Client: The target is 50S ribosomal protein L22 from a Candidatus Bathyarchaeota archaeon.

Target sequence: MSMVELDASKLSGDALKELREFLEKKIGGVKESSGRITVENVSSTKLRKAARWFLSKKGLSKEYRVLSDNKKLVIKKRKK

Starting minibinder: SEDEWEWIFDEPGLSKKQKRKAKRVGKRLVKKPDKRLQKVILRGKKEIGDDEQIKAMKRHFKKGDYVDVSMDVMDLLLADRKKFIKRLEKALQ

Predicted structure:
Amino acid sequence: MSMVELDASKLSGDALKELREFLEKKIGGVKESSGRITVENVSSTKLRKAARWFLSKKGLSKEYRVLSDNKKLVIKKRKK
Amino acid sequence: SEDEWEWIFDEPGLSKKQKRKAKRVGKRLVKKPDKRLQKVILRGKKEIGDDEQIKAMKRHFKKGDYVDVSMDVMDLLLADRKKFIKRLEKALQ
């Protein structure tokens, strides 16, 4: 069983909902609780790519970035 | 495979030139490790407040994980910090 966690709790509720729906459509096997998204049968690299592509498509990539450590992913706001 | 490079560099927020630069950095760090270039990238991450990522990035360098390294570099290019970009270009010469 290959599951990857993505902490998207820093996104607005609307952006989080859109991200979850995008990942379900693109990959499938998506669960979400309290802003933590878990996706089945995907590599952390593919999930990081998909999440980053989503942020760019929604115009959020200048405000947020997807960080990776040991197959754990987190969306964090860029600091100024 | 070389085709895997195309999908990791499909980033709408970067120019074509920036995407080529990120690909070049990724290849250089994986195939022929370059400690000077690694230090530039680590400093860039620290400058944008990603101190918690330093250990993770060192792990990416050591494992030769060029996809994660390339994504880290693309995050820095998206931040568009002049000091980082200048240091990166000098290190690539």
């Amino acid at each position: 069983m290959s599951m990857v966690e993505l902490d998207a709790s820093k996104l607005s509720g609307d952006a989080l909902k859109e991200l979850r729906e995008f990942l379900e459509k693109k990959i499938g096997g998506v669960k979400e609780s309290s802003g933590r998204i878990t996706v089945e049968n995907v590599s952390s690299t593919k999930l990081r790519k998909a999440a980053r592509w989503f942020l760019s498509k929604k115009g959020l990539s200048k405000e947020y970035r997807v960080l990776s450590d040991n197959k754990k992913l987190v969306i964090k706001k860029r600091k100024k | 495979s070389e085709d895997e490079w195309e999908w990791i560099f499909d980033e709408p927020g970067l120019s074509k030139k920036q995407k080529r630069k990120a690909k070049r950095v990724g290849k250089r760090l994986v195939k022929k490790p370059d400690k000077r270039l690694q230090k530039v990238i680590l400093r860039g991450k620290k400058e944008i407040g990603d101190d918690e990522q330093i250990k993770a990035m060192k792990r990416h360098f050591k494992k030769g994980d060029y996809v994660d390294v390339s994504m880290d570099v693309m995050d820095l290019l998206l931040a568009d910090r002049k000091k980082f970009i200048k240091r990166l270009e000098k290190a690539l010469q």

Consultant: The structures and binding changes discussed here are a computational model's predictions, not experimental observations.

Client: What does M71D do to the binder?

Consultant: It is predicted to diminish binding sharply. M71, in binder helix 5, rests against target R48 and K49. Aspartate might seem a match for those positive residues, but the mutant has no reliable bound structure. Arginine and lysine have long hydrocarbon stems, which methionine probably covers better than a short, charged side chain can. The starting design remains the current lead.

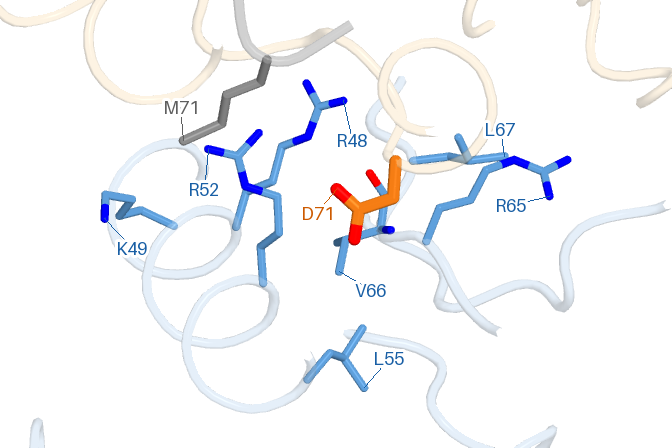
M71D laid onto the earlier pose, with the old side chain gray, the new one orange and target residues, including R48, K49 and R52, blue. Here and below, any dashes link polar atoms that lie close in one sampled model; the description keeps to bonds found in a majority of the models.

Client: What about P12Y/D75Y?

Consultant: Predicted binding is greatly reduced, so neither is kept. In the current lead, loop residue P12 touches target S56, while D75 in helix 5 forms a salt bridge with target R48 and a backbone hydrogen bond with target R78. The mutant cannot be placed with confidence. Added bulk or lost charge could be responsible.

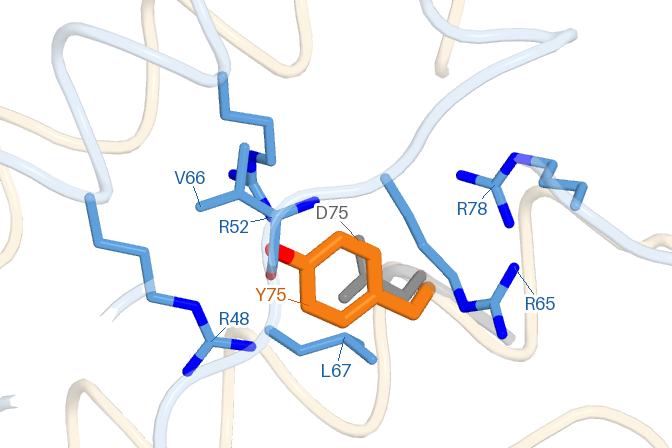
D75Y laid onto the earlier pose, near target R48, R52 and R78.

Client: And D34K?

Consultant: It is predicted to boost binding greatly, and becomes the current lead. This loop position makes no lasting target contact with either side chain. Elsewhere, binder E11, E52 and K63 gain contacts with target R52, K76 and N70, respectively, while binder A56 leaves target D69 and binder D68 loses its salt bridge to target R48. The effect appears indirect, and the contacts don't reveal its cause.

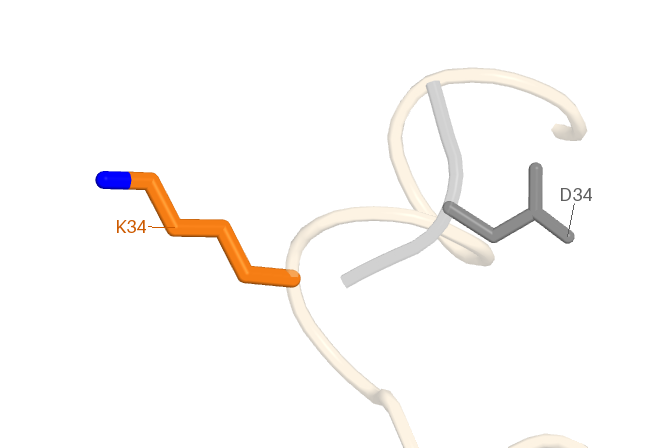
D34K, with the old binder laid onto the new pose and no target residue close enough to draw.

Client: How does P12W fare?

Consultant: Predicted binding is reduced, and proline stays. In the current lead, P12 nestles against W53, S56 and K57 on a target helix. Tryptophan instead reaches target K62 and R78, the binder shifts, and binder W7 loses contacts with target T45, K46 and K49. The large ring probably cannot fit where proline sits.

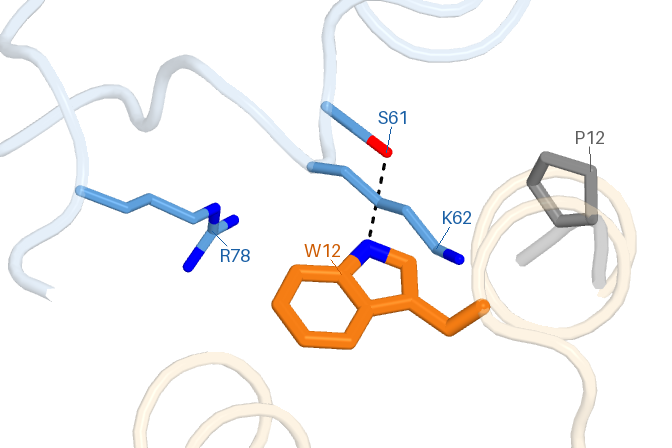
P12W near target S61, K62 and R78, with the old binder laid onto the new pose.

Client: What happens with E52S/M71D?

Consultant: The pair is predicted to diminish binding severely and is dropped. In helix 4, E52 lies against target L67 and forms a salt bridge with target K76; serine only grazes them. Binder D71 does form salt bridges with target R48 and R52, but methionine's packing is gone and the binder moves. New charge pairs apparently fail to make up for those losses.

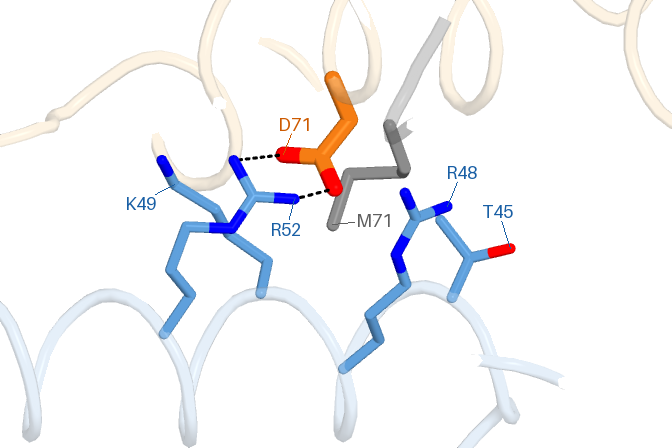
M71D beside target T45, R48, K49 and R52.

Client: What does E11Q do?

Consultant: Predicted binding is greatly reduced, so glutamate stays. From its loop, binder E11 forms salt bridges with target K49 and R52. Glutamine still leans on that arginine but makes neither bridge. Because the side chains are nearly the same size, the negative charge is probably what matters.

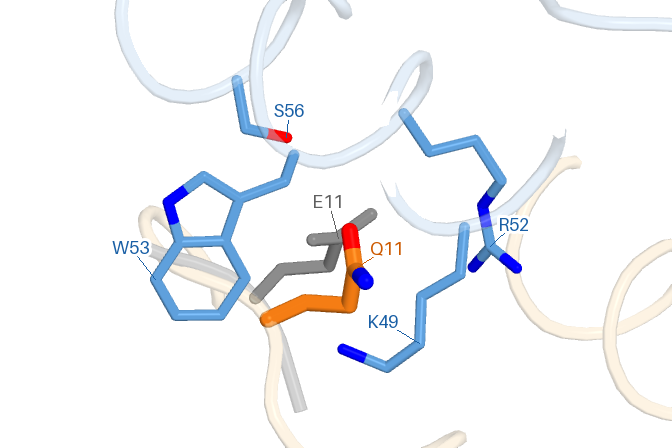
E11Q beside target K49, R52, W53 and S56.

Client: And I8H/P12L?

Consultant: This mutant is predicted to diminish binding and is set aside. I8, in helix 1, has a backbone hydrogen bond to target R52, which histidine hardly reaches. Leucine leaves proline's place on the target helix and just brushes target S61 and K62. The binder shifts and its W7 loses contacts, much as with P12W, though either mutation could contribute.

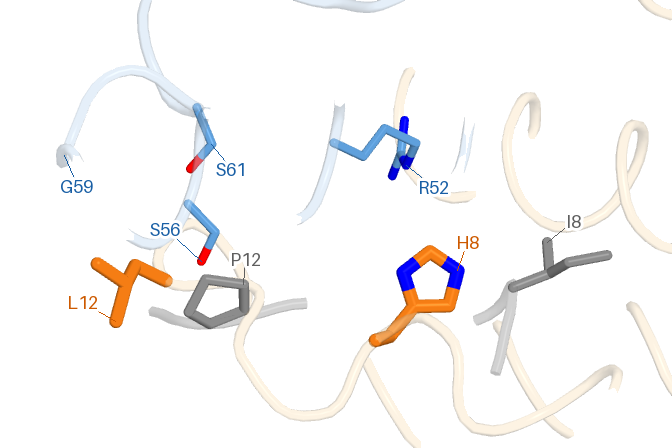
I8H/P12L near target R52, S56 and S61, with the old binder laid onto the new pose.

Client: How about E11N/D72E?

Consultant: Predicted binding is much reduced, and the current lead stands. Binder N11 contacts target S56 instead of bridging to target K49 and R52. In helix 5, the longer E72 keeps aspartate's salt bridge to target R48 and adds one to target R52. Together with E11Q, this suggests that the charge at binder position 11 is hard to replace, although D72E's own effect is unknown.

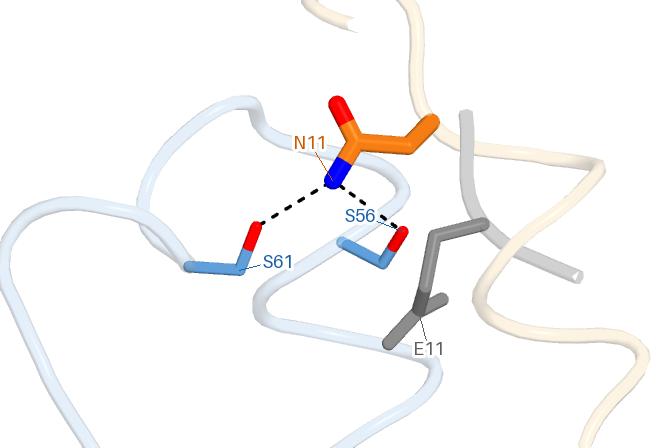
E11N near target S56 and S61, with the old binder laid onto the new pose.

Client: What comes of H60Y?

Consultant: It is predicted to diminish binding, so histidine stays. H60, in helix 4, sits against S68 on a target strand and hydrogen bonds to its backbone. Tyrosine also touches and bonds to that serine, but the pose changes and binder W7 loses contacts with target T45, K46 and K49. Accommodating a longer side chain here may disturb the interface elsewhere.

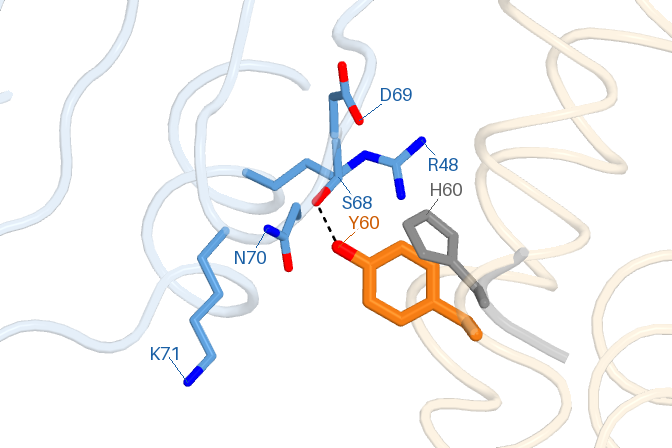
H60Y beside target S68, D69 and N70.

Client: And P12I/D68E?

Consultant: Predicted binding is reduced, and neither carries forward. In helix 5, D68 hydrogen bonds to target T45 and pairs with target K71; glutamate keeps the former and moves its salt bridge to target R48. Isoleucine gives up proline's packing for a faint touch on target S61, and binder W7 again loses contacts. That resembles other P12 replacements, but the mutations aren't separated.

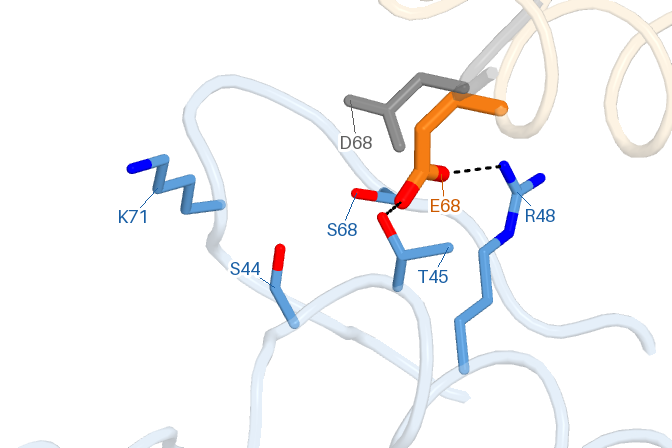
D68E beside target T45, R48 and K71.

Client: What does I54F/V73I do?

Consultant: Predicted binding is improved, making this the current lead. Neither position, in helices 4 and 5, holds a target contact before or after. Binder A56 and R59 now settle against target D69, and binder L78 against target R78, while binder W7, I8 and A79 give up contacts. The larger hydrophobic side chains may adjust the binder's internal packing, but neither can be credited alone.

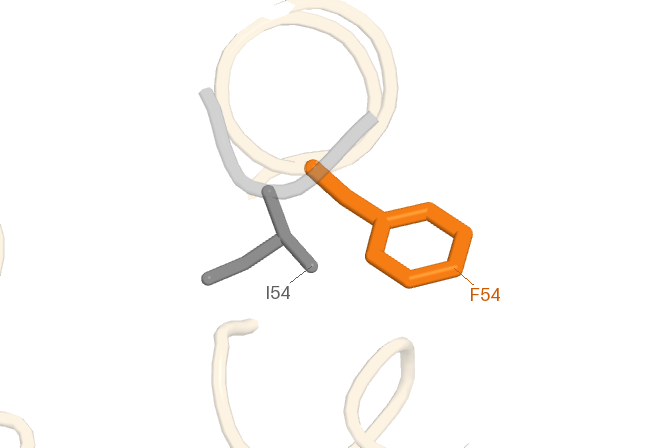
I54F, with no target residue close enough to draw.

Client: How does P12F/L78D fare?

Consultant: It is predicted to diminish binding drastically and is discarded. No dependable bound arrangement emerges. In the current lead, P12 fits against target W53, S56 and K57, and L78 in helix 5 lies along target R78. Phenylalanine may crowd the first site, while aspartate offers the arginine charge but little nonpolar surface.

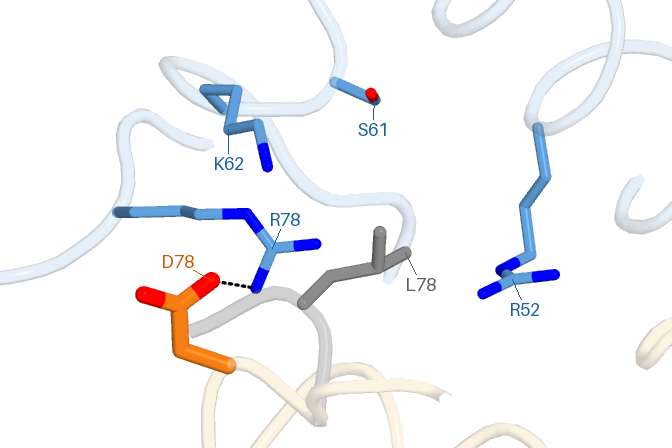
L78D near target R52, K62 and R78.

Client: What about E52Y/Q53I?

Consultant: Predicted binding is reduced, so both are left behind. Binder E52 forms salt bridges with R65 and K76 on the target strands and covers target L67; tyrosine trades all that for contact with target D69. Binder position 53 only skims the target with either side chain. Binder D50 also loses its bridge to target R65, so lost charge pairing is a plausible cause.

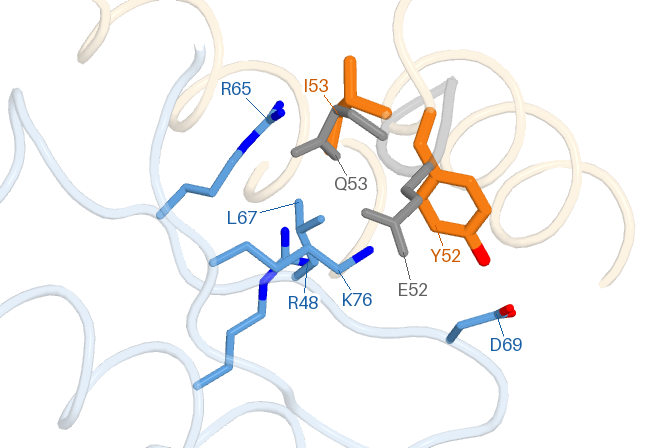
E52Y/Q53I beside target R65, L67, D69 and K76.

Client: And R43K/K55D?

Consultant: This pair is predicted to boost binding and becomes the current lead. Position 43, in helix 3, has no persistent target contact either way. K55, in helix 4, grazes target D69, whereas aspartate makes no stable contact, and binder R59 loses its packing there. Extra negative charge may suit this largely positive site, but D34K went the opposite way and also helped. The contacts don't explain the gain.

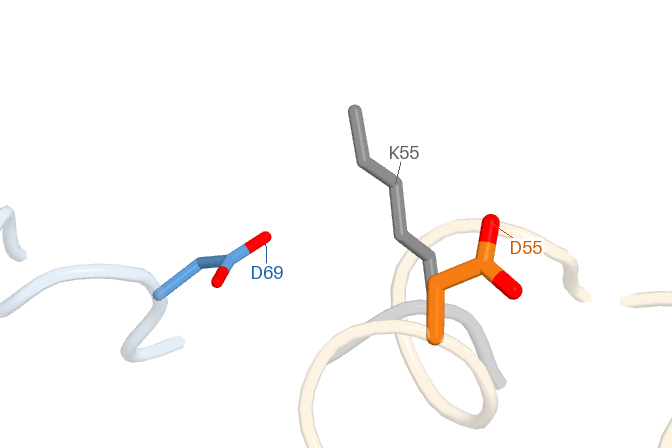
K55D near target D69.

Client: What happens with D68N?

Consultant: Predicted binding is reduced, and aspartate stays. Asparagine keeps the hydrogen bond to target T45 and adds bonding to target R48, yet binder D10 and E11 lose interactions with target K49. Those losses, or the missing negative charge, may outweigh the local gain. Charge may not be everything, since the mutant containing D68E also fell behind.

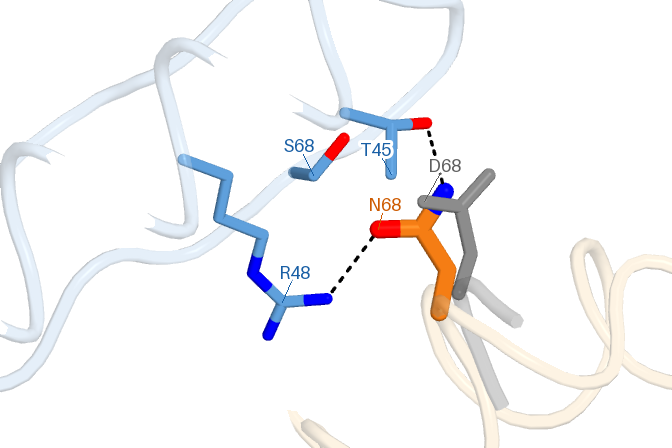
D68N beside target T45, R48 and S68.

Client: How about A56R/K63Q?

Consultant: The combination is predicted to diminish binding and isn't kept. In helix 4, A56 rests against target D69. Arginine extends to target L67 too, but brings its positive charge close to target K76, where repulsion is likely. Glutamine loses binder K63's marginal contact with target N70 and may also contribute.

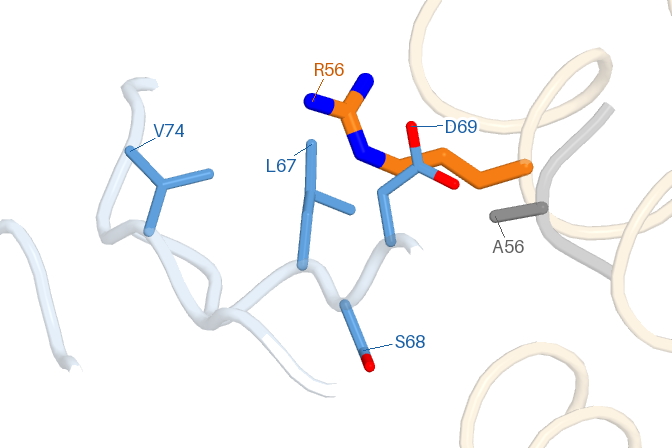
A56R beside target L67, S68, D69 and V74.

Client: And A56E/R81K?

Consultant: Predicted binding is strongly reduced, so the current lead holds. Glutamate swaps alanine's contact with target D69 for target L67 and S68, while binder H60 loses its hold on that serine. Binder R81 hydrogen bonds from a loop to the backbone of target K79 and K80; lysine, lacking arginine's branched hydrogen-bonding tip, does not. Either loss could matter.

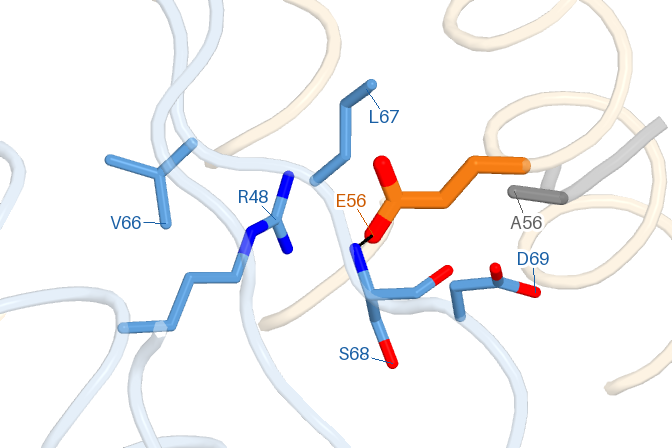
A56E beside target L67, S68 and D69.

Client: Which design is best overall?

Consultant: The one carrying D34K/R43K/I54F/K55D/V73I. Its predicted binding is greatly improved over the start, and its interface is modelled with confidence.

Final sequence: SEDEWEWIFDEPGLSKKQKRKAKRVGKRLVKKPKKRLQKVILKGKKEIGDDEQFDAMKRHFKKGDYVDVSMDIMDLLLADRKKFIKRLEKALQ

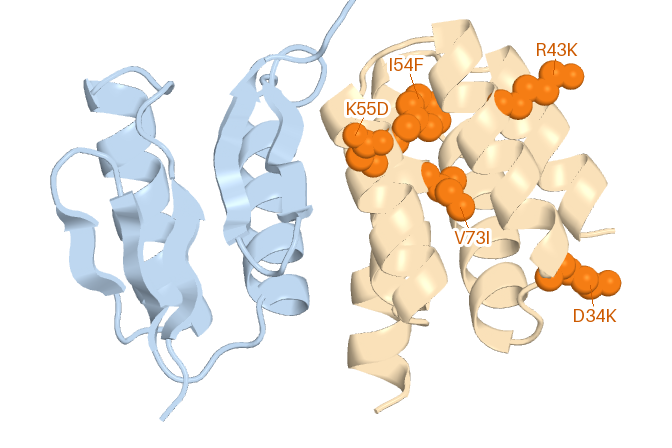
The whole final complex, with the target pale blue, the binder pale orange and side chains that differ from the start as orange spheres.

Client: What does this target want from a binder?

Consultant: The predictions favor acidic side chains facing its arginines and lysines. The clearest case is binder E11, paired with target K49 and R52. Binder D50 and E52 meet target R65 and K76, and binder D72 and D75 meet target R48, although their individual contributions aren't isolated.

They also favor close nonpolar packing: binder M71 along target R48, K49 and R52, compact P12 against target W53, S56 and K57, and binder L78 on target R78. Binder W7 lies along the target helix, and many mutants with reduced predicted binding disturb it. The preferred binder also keeps small A56 beside target D69, with its H60 and R81 bonding to target backbone.

The predictions argue against enlarging binder positions 12, 56 or 60, neutralizing its E11 or D68, or replacing a packing residue with aspartate just because a positive charge is nearby. They favor preserving those contact residues and varying positions behind or beside the interface, where all the retained mutations lie.